# Minibinder substitutions against an Enterococcus faecium oxidoreductase

The target is a Gfo/Idh/MocA family oxidoreductase from Enterococcus faecium.

Target sequence: MNIGIIGLGSMGKRRLRLIQEHFNDILLCGVDTNEARRKEVEKEFGIPTYNSLTEAKNLFEINSVFVCTSPITHEFSIKESLNLDCTILTEINLL

Starting binder: QRKKSAVVFLLENKKGVKVFVPAVAEEKNKEEVVKELEEKTKEIAKKFNLKIIGKSDAKESKNRIAKIIFKVVQ

The predicted pose of the binder on its target:
């Protein structure tokens, strides 16, 4: 299973950490337009990162995405993921 | 209380692409929170032309995605 984490802020990094801790058979990459966040995640988690979902789909062959962007950008990320036929994991921030 | 539960709403578009929407709540507030999140999930479904095809407790699900959700959204 190849999962792309869309959004590499604090929520995205938390998801990355927990997936790596509990699963050893999941291939992970990160997606974020911010280069500094991508470099930080590559260093901390030892995974590749990409500046767009399309790039990640093509180069990493992701089949599932975890949408961890801010609420403002959730809609764009969900629409893009649907257009690329990726299974989507997303959450509503309601706690 | 440390006891939390995750309910996962399963949505699907016309092409069969699946969307998993977790709802996390403390056990004592589960029913109230899940009801509120179900209404918001309906809004998401309308917004993206998805239909809600199921709801399950992530802890008891045999689905791989739901197992991942159970571990990472608490």
């Amino acid at each position: 299973m190849n999962i792309g984490i869309i959004g590499l802020g604090s929520m995205g990094k938390r998801r990355l950490r927990l997936i790596q801790e509990h699963f050893n058979d999941i291939l992970l990459c990160g997606v974020d337009t911010n280069e500094a966040r991508r470099k930080e995640v590559e260093k901390e988690f030892g995974i590749p990162t990409y500046n767009s979902l399309t790039e990640a789909k093509n180069l990493f062959e992701i089949n599932s995405v975890f949408v961890c962007t801010s609420p403002i950008t959730h809609e764009f990320s969900i629409k893009e993921s649907l257009n690329l036929d990726c299974t989507i994991l997303t959450e509503i921030n309601l706690l | 209380q440390r006891k939390k539960s995750a309910v996962v709403f399963l949505l699907e578009n016309k092409k069969g692409v699946k969307v998993f929407v977790p709802a996390v709540a403390e056990e004592k507030n589960k029913e109230e929170v899940v009801k509120e999140l179900e209404e918001k999930t309906k809004e998401i479904a309308k917004k993206f032309n998805l239909k809600i095809i199921g709801k399950s407790d992530a802890k008891e699900s045999k689905n791989r995605i739901a197992k991942i959700i159970f571990k990472v959204v608490q």

Every structure and every effect on binding described here is a computed prediction, not a measurement.

1. N13D leaves predicted affinity essentially unchanged. Binder position 13, on the first strand, only grazes target Leu82 as either Asn or Asp, so the added charge has little to interact with. Binder Lys15 gains a hydrogen bond to the Leu82 backbone, to no evident benefit. The starting design remains the running best.

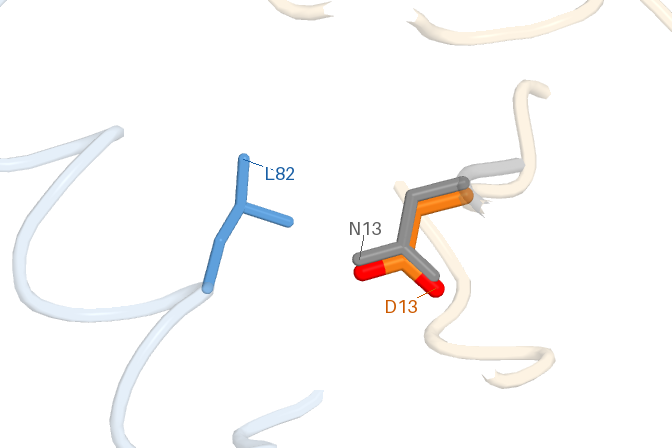
N13D beside target Leu82, with the old side chain in gray, the new one in orange and target residues in blue. Dashes in these pictures mark polar contacts in a single prediction; some don't hold up in repeat predictions, and the text doesn't count them.

2. With I65F, predicted affinity increases. Ile65, on the binder's second helix, rests against target Met1 and Leu89. Phe keeps both and also reaches target Ser64 and Thr87, while binder Ile68 loses touch with Met1. The broad ring probably covers this patch of the target's sheet more fully. This mutant becomes the running best.

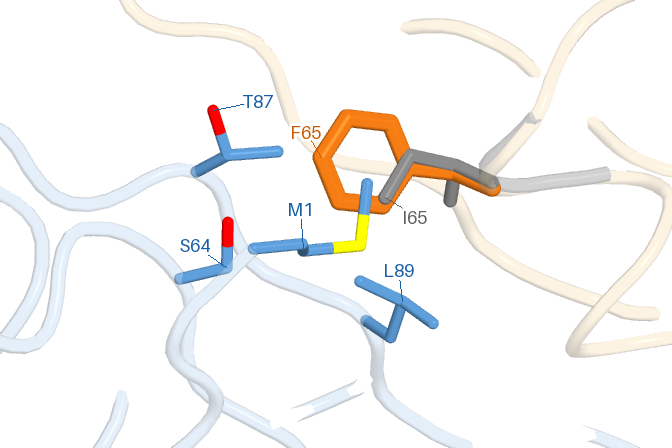
I65F with target Met1, Ser64, Thr87 and Leu89.

3. V72L makes no appreciable difference to predicted affinity. Near the end of the second helix, binder Val72 contacts target Arg15, Leu18, Ile19 and Phe66, and its backbone hydrogen-bonds to Arg15. Leu retains only Leu18 and Phe66. The binder's second strand meanwhile gains hydrogen bonds to target Thr90 and Asn93 and trades some side-chain contacts, so gains and losses may cancel. Val72 stays.

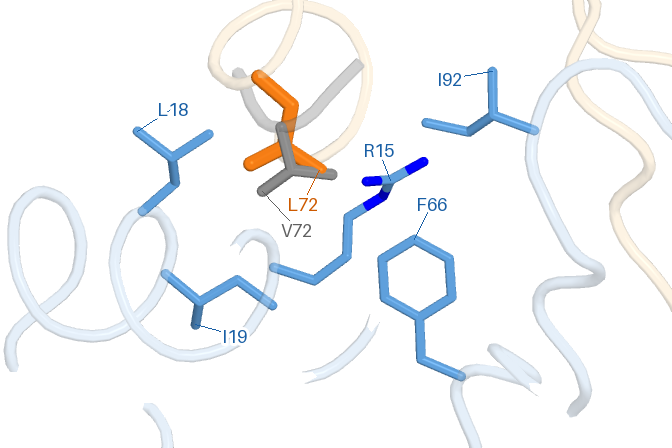
V72L with target Arg15, Leu18, Ile19, Phe66 and Ile92.

4. Predicted affinity increases with T41S. Thr41, on the binder's first helix, only brushes target Ile92, and Ser makes no lasting target contact. The changes lie elsewhere: binder Phe20 gains contact with target Leu89 and a backbone hydrogen bond to Thr90, and binder Pro22 meets Ile92 while leaving Glu91. Binder Val21 and Leu37 lose Ile92. Removing a methyl group may let the neighbouring strand settle differently, though the contacts give no firm explanation. The running best is now T41S/I65F.

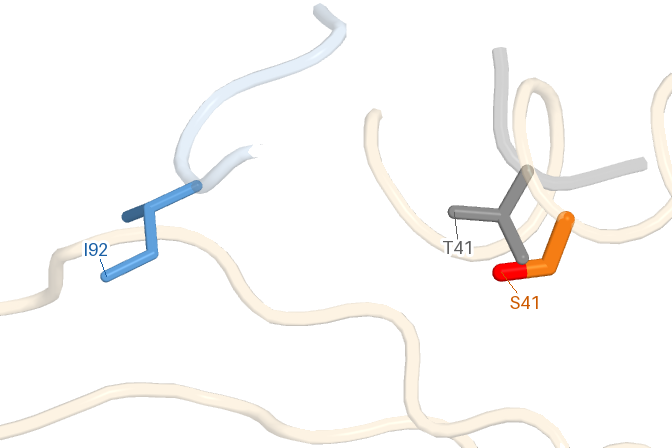
T41S near target Ile92.

5. F65L decreases predicted affinity sharply. Leu still touches target Met1, Thr87 and Leu89 but falls short of Ser64. The binder's second strand also loses hydrogen bonds to target Thr90 and Asn93, despite new contacts from binder Val21 and Lys40. Since Phe outperforms both Ile and Leu, the site seems to favor a large, flat ring over a smaller aliphatic group. Phe65 is retained.

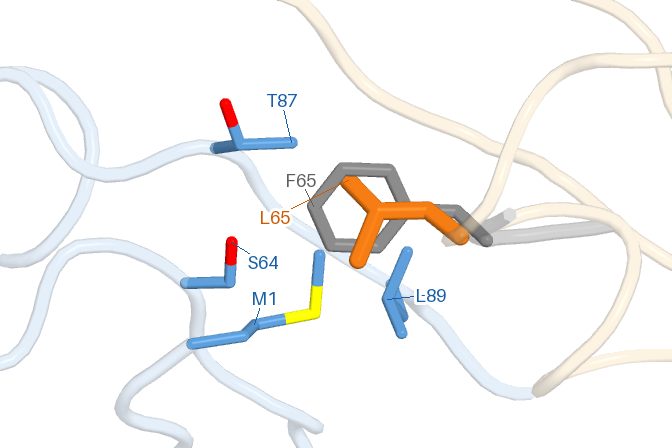
F65L with target Met1, Ser64, Thr87 and Leu89.

6. R64E also brings a large decrease in predicted affinity. Arg64, on the binder's second helix, lies against target Met1 and forms a salt bridge with target Asp25. Glu keeps the Met1 contact but loses the bridge, and contacts with target Leu95 shift elsewhere. A likely cause of the drop is repulsion, since the substitution puts a negative charge near Asp25. The running best keeps Arg64.

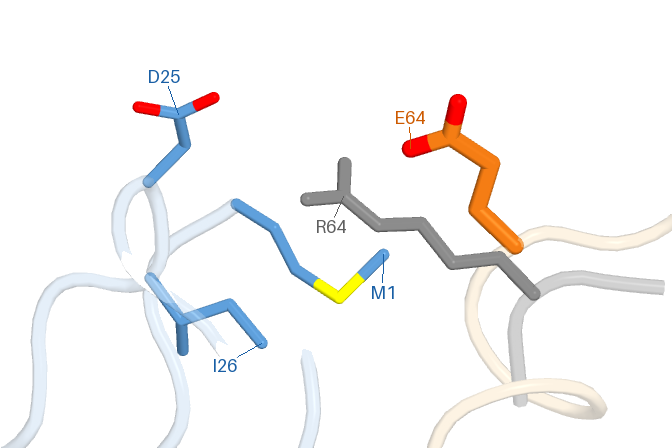
R64E with target Met1, Asp25 and Ile26.

7. For V21I, predicted affinity decreases. Val21, on the binder's second strand, lightly touches target Thr90, and Ile adds only a glancing contact with Ile92. Binder Leu37 and Lys40 gain Ile92, but the backbone hydrogen bonds from binder Phe20 to target Thr90 and from binder Pro22 to target Asn93 disappear. The extra bulk may disturb the pairing of binder and target strands. The substitution is dropped.

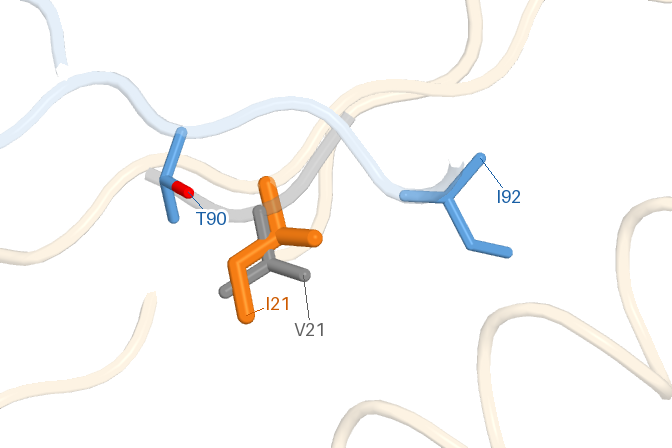
V21I with target Thr90 and Ile92.

8. P22F increases predicted affinity. Pro22, on the same binder strand, contacts target Ile92 and has a backbone hydrogen bond with Asn93. Phe instead lies against target Phe66, Leu89, Thr90 and Glu91, and its backbone pairs with Thr90 and Ile92. Unlike Pro, Phe has a backbone NH to donate, so better strand pairing and burial of the ring may both contribute. Binder Val21 also settles against Thr90 and Ile92, although binder Phe20 loses a hydrogen bond to Thr90. The running best becomes P22F/T41S/I65F.

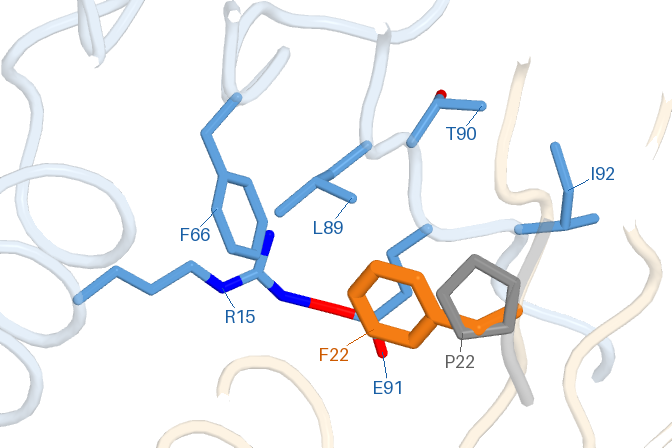
P22F with target Arg15, Phe66, Leu89, Thr90, Glu91 and Ile92.

9. Predicted affinity decreases with V72F. Phe touches the same target residues as Val, namely Arg15, Leu18, Ile19 and Phe66, so its size brings no new partner. Binder Gln74 loses its backbone hydrogen bond to target Arg14 and binder Ile44 leaves Ile92, while new contacts appear at target Leu89 and Leu95. A site that tolerates Leu may be too tight for a ring, though the contacts do not show this directly. Val72 stays.

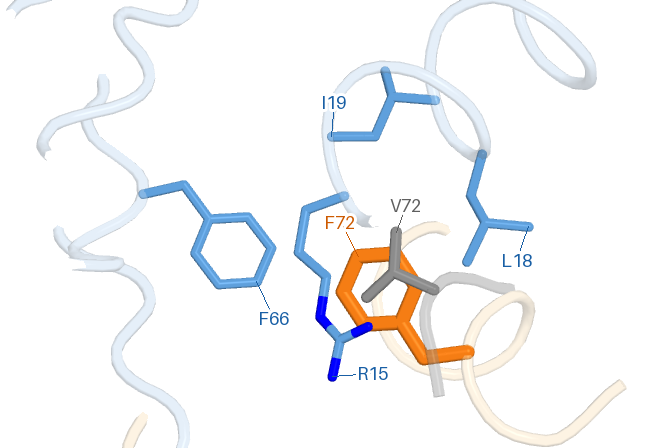
V72F with target Arg15, Leu18, Ile19 and Phe66.

10. V17T has no clear effect on predicted affinity. On the binder's second strand, Val and Thr both sit against target Leu82 and Asp85. The two are alike in shape, and this partly polar spot appears to accept a hydroxyl in place of a methyl. The running best is unchanged.

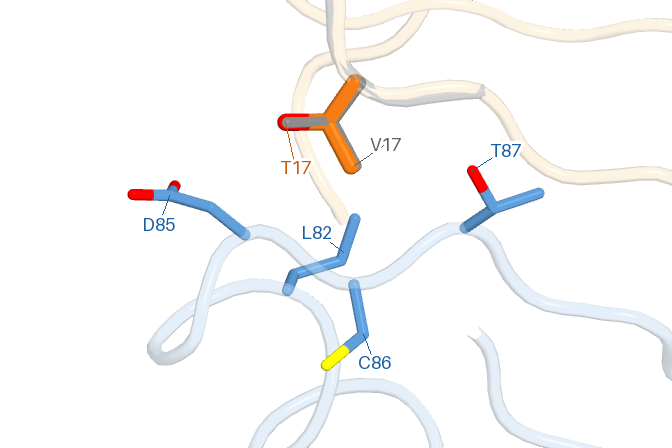
V17T with target Leu82, Asp85, Cys86 and Thr87.

11. With E36R, predicted affinity holds steady. Glu36, on the binder's first helix, touches target Leu94. Arg keeps that contact and adds hydrogen bonds to the backbone of Leu94 and Leu95, and binder Val33 also reaches Leu94. These residues form the tail of the target chain, where exposure and mobility may make such bonds worth little. Glu36 is kept.

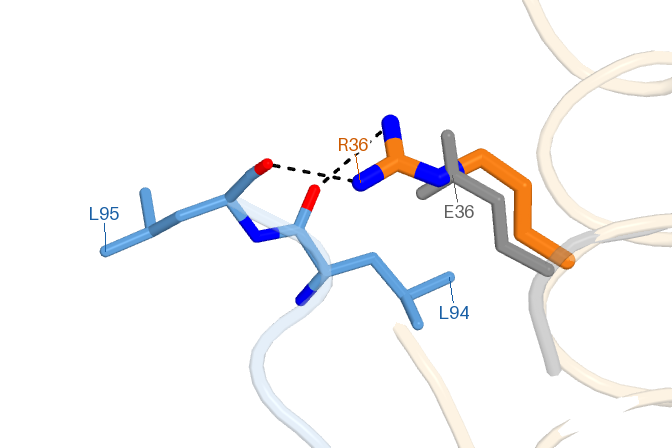
E36R with target Leu94 and Leu95.

12. R64I leaves predicted affinity about level. Ile gives up the salt bridge with target Asp25, keeps Met1 and adds target Phe23. Either the nonpolar contact compensates or the bridge contributes little. This suggests that the penalty for Glu at binder position 64 comes from more than losing the bridge, in keeping with charge repulsion. Arg64 remains.

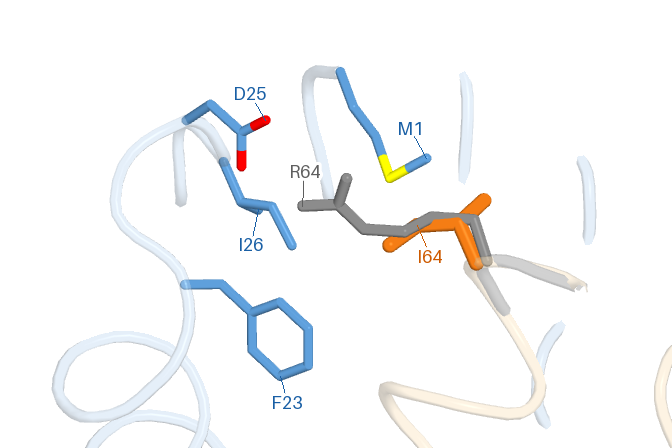
R64I with target Met1, Phe23, Asp25 and Ile26.

13. Predicted affinity is much the same after K47R. On the binder's first helix, Lys and Arg each lie along target Glu75 and form a salt bridge with it, so either positive side chain seems to serve. Binder Gln74 loses its hydrogen bond to target Arg14 without apparent cost, so that loss alone is unlikely to explain V72F. Lys47 stays.

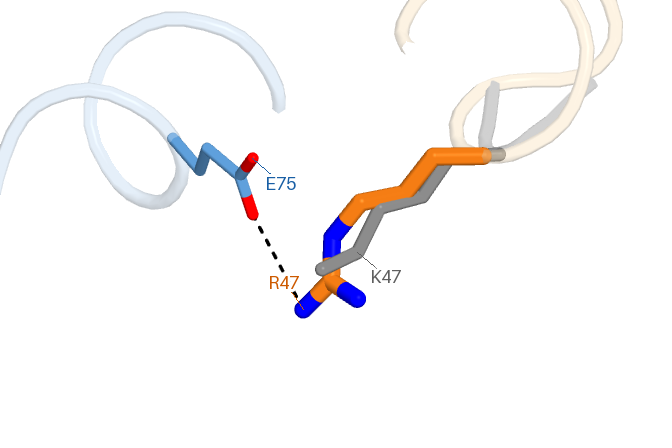
K47R with target Glu75.

14. I68L is neutral for predicted affinity. Ile68, on the binder's second helix, contacts target Ile19, Phe23 and Ile26. Leu exchanges Ile26 for Phe66, and binder Ile44 loses target Ile92. This hydrophobic patch appears to accommodate either branching pattern. The substitution is not carried forward.

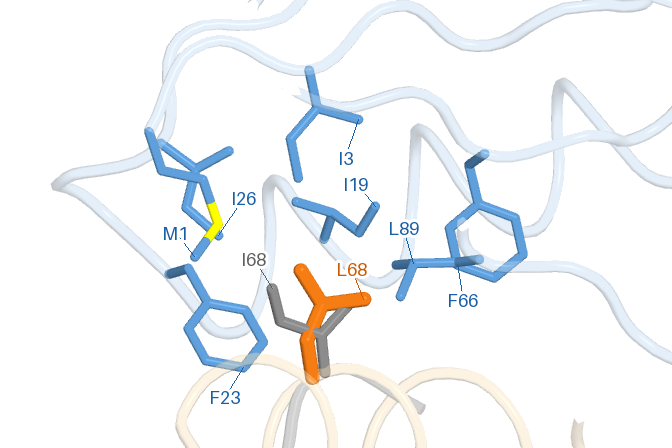
I68L with target Met1, Ile3, Ile19, Phe23, Ile26, Phe66 and Leu89.

15. I69V hardly moves predicted affinity. This position on the binder's second helix only skims target Leu89 with either residue, so shortening the side chain probably removes little from the interface. Ile69 is retained.

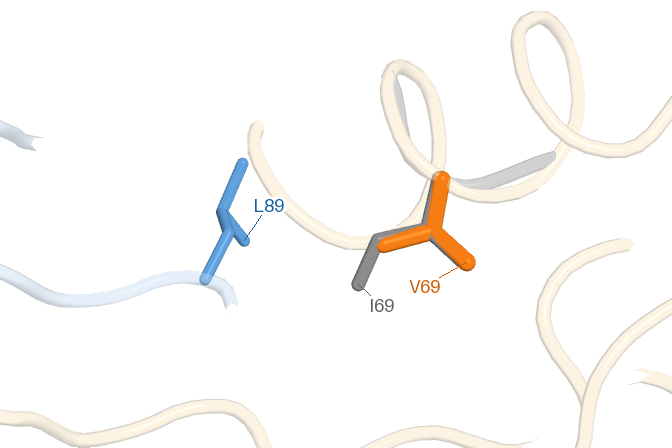
I69V near target Leu89.

16. K18Q produces no notable change in predicted affinity. Position 18, on the binder's second strand, hydrogen-bonds to target Ile88 from backbone to backbone, which Gln does just as Lys does. Elsewhere, binder Val33 gains target Leu94 and binder Val17 loses target Leu82. Lys18 stays.

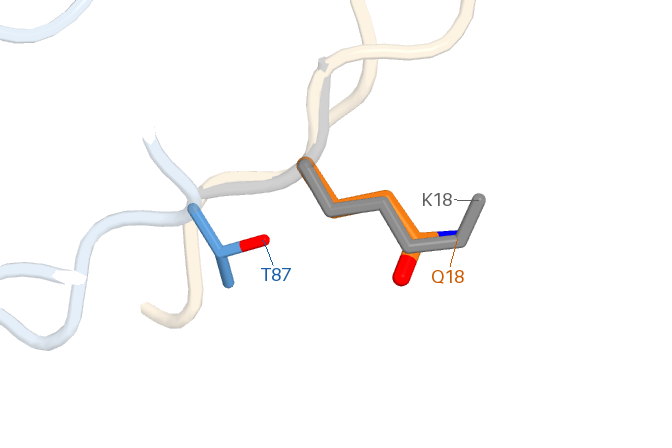
K18Q near target Thr87.

The best design overall is P22F/T41S/I65F. Its predicted affinity is far higher than that of the starting binder, and its interface is modelled with confidence.

Final binder: QRKKSAVVFLLENKKGVKVFVFAVAEEKNKEEVVKELEEKSKEIAKKFNLKIIGKSDAKESKNRFAKIIFKVVQ

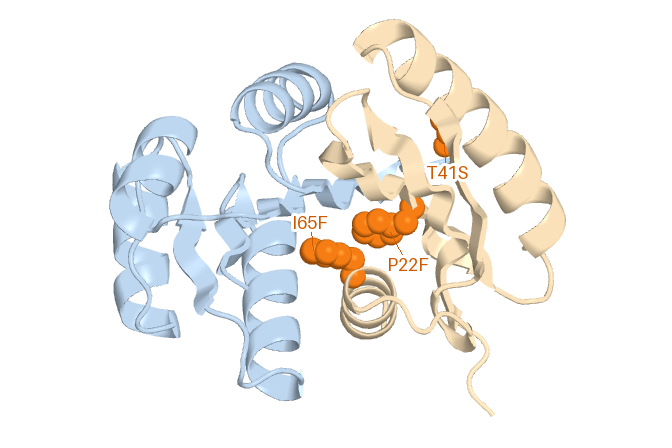
The final complex, with the target in pale blue, the binder in pale orange and the side chains that differ from the start as orange spheres.

The predictions favor a binder whose second strand pairs with the target's strand from Ile88 to Ile92, through the backbones of binder residues 18, 20 and 22. Over the adjoining sheet they favor aromatic side chains: binder Phe22 against target Phe66 and Leu89, and binder Phe65 across target Met1, Ser64, Thr87 and Leu89. Close to the paired strands, smaller residues do better, with Val preferred to Ile at binder position 21 and Ser to Thr at 41.

Binder positions 68 and 72 suit moderate aliphatic side chains facing the target's hydrophobic patch around Ile19. Binder Phe48 and Leu50 cover the target helix around Leu82, though neither is varied here. Lys or Arg at binder position 47 complements target Glu75, and Arg or Ile serves at 64. The predictions argue most strongly against Glu at 64, near target Asp25, and Leu in place of Phe65. They also disfavor Pro at 22 and Phe at 72, and show no reward for extra hydrogen bonds to the target's tail.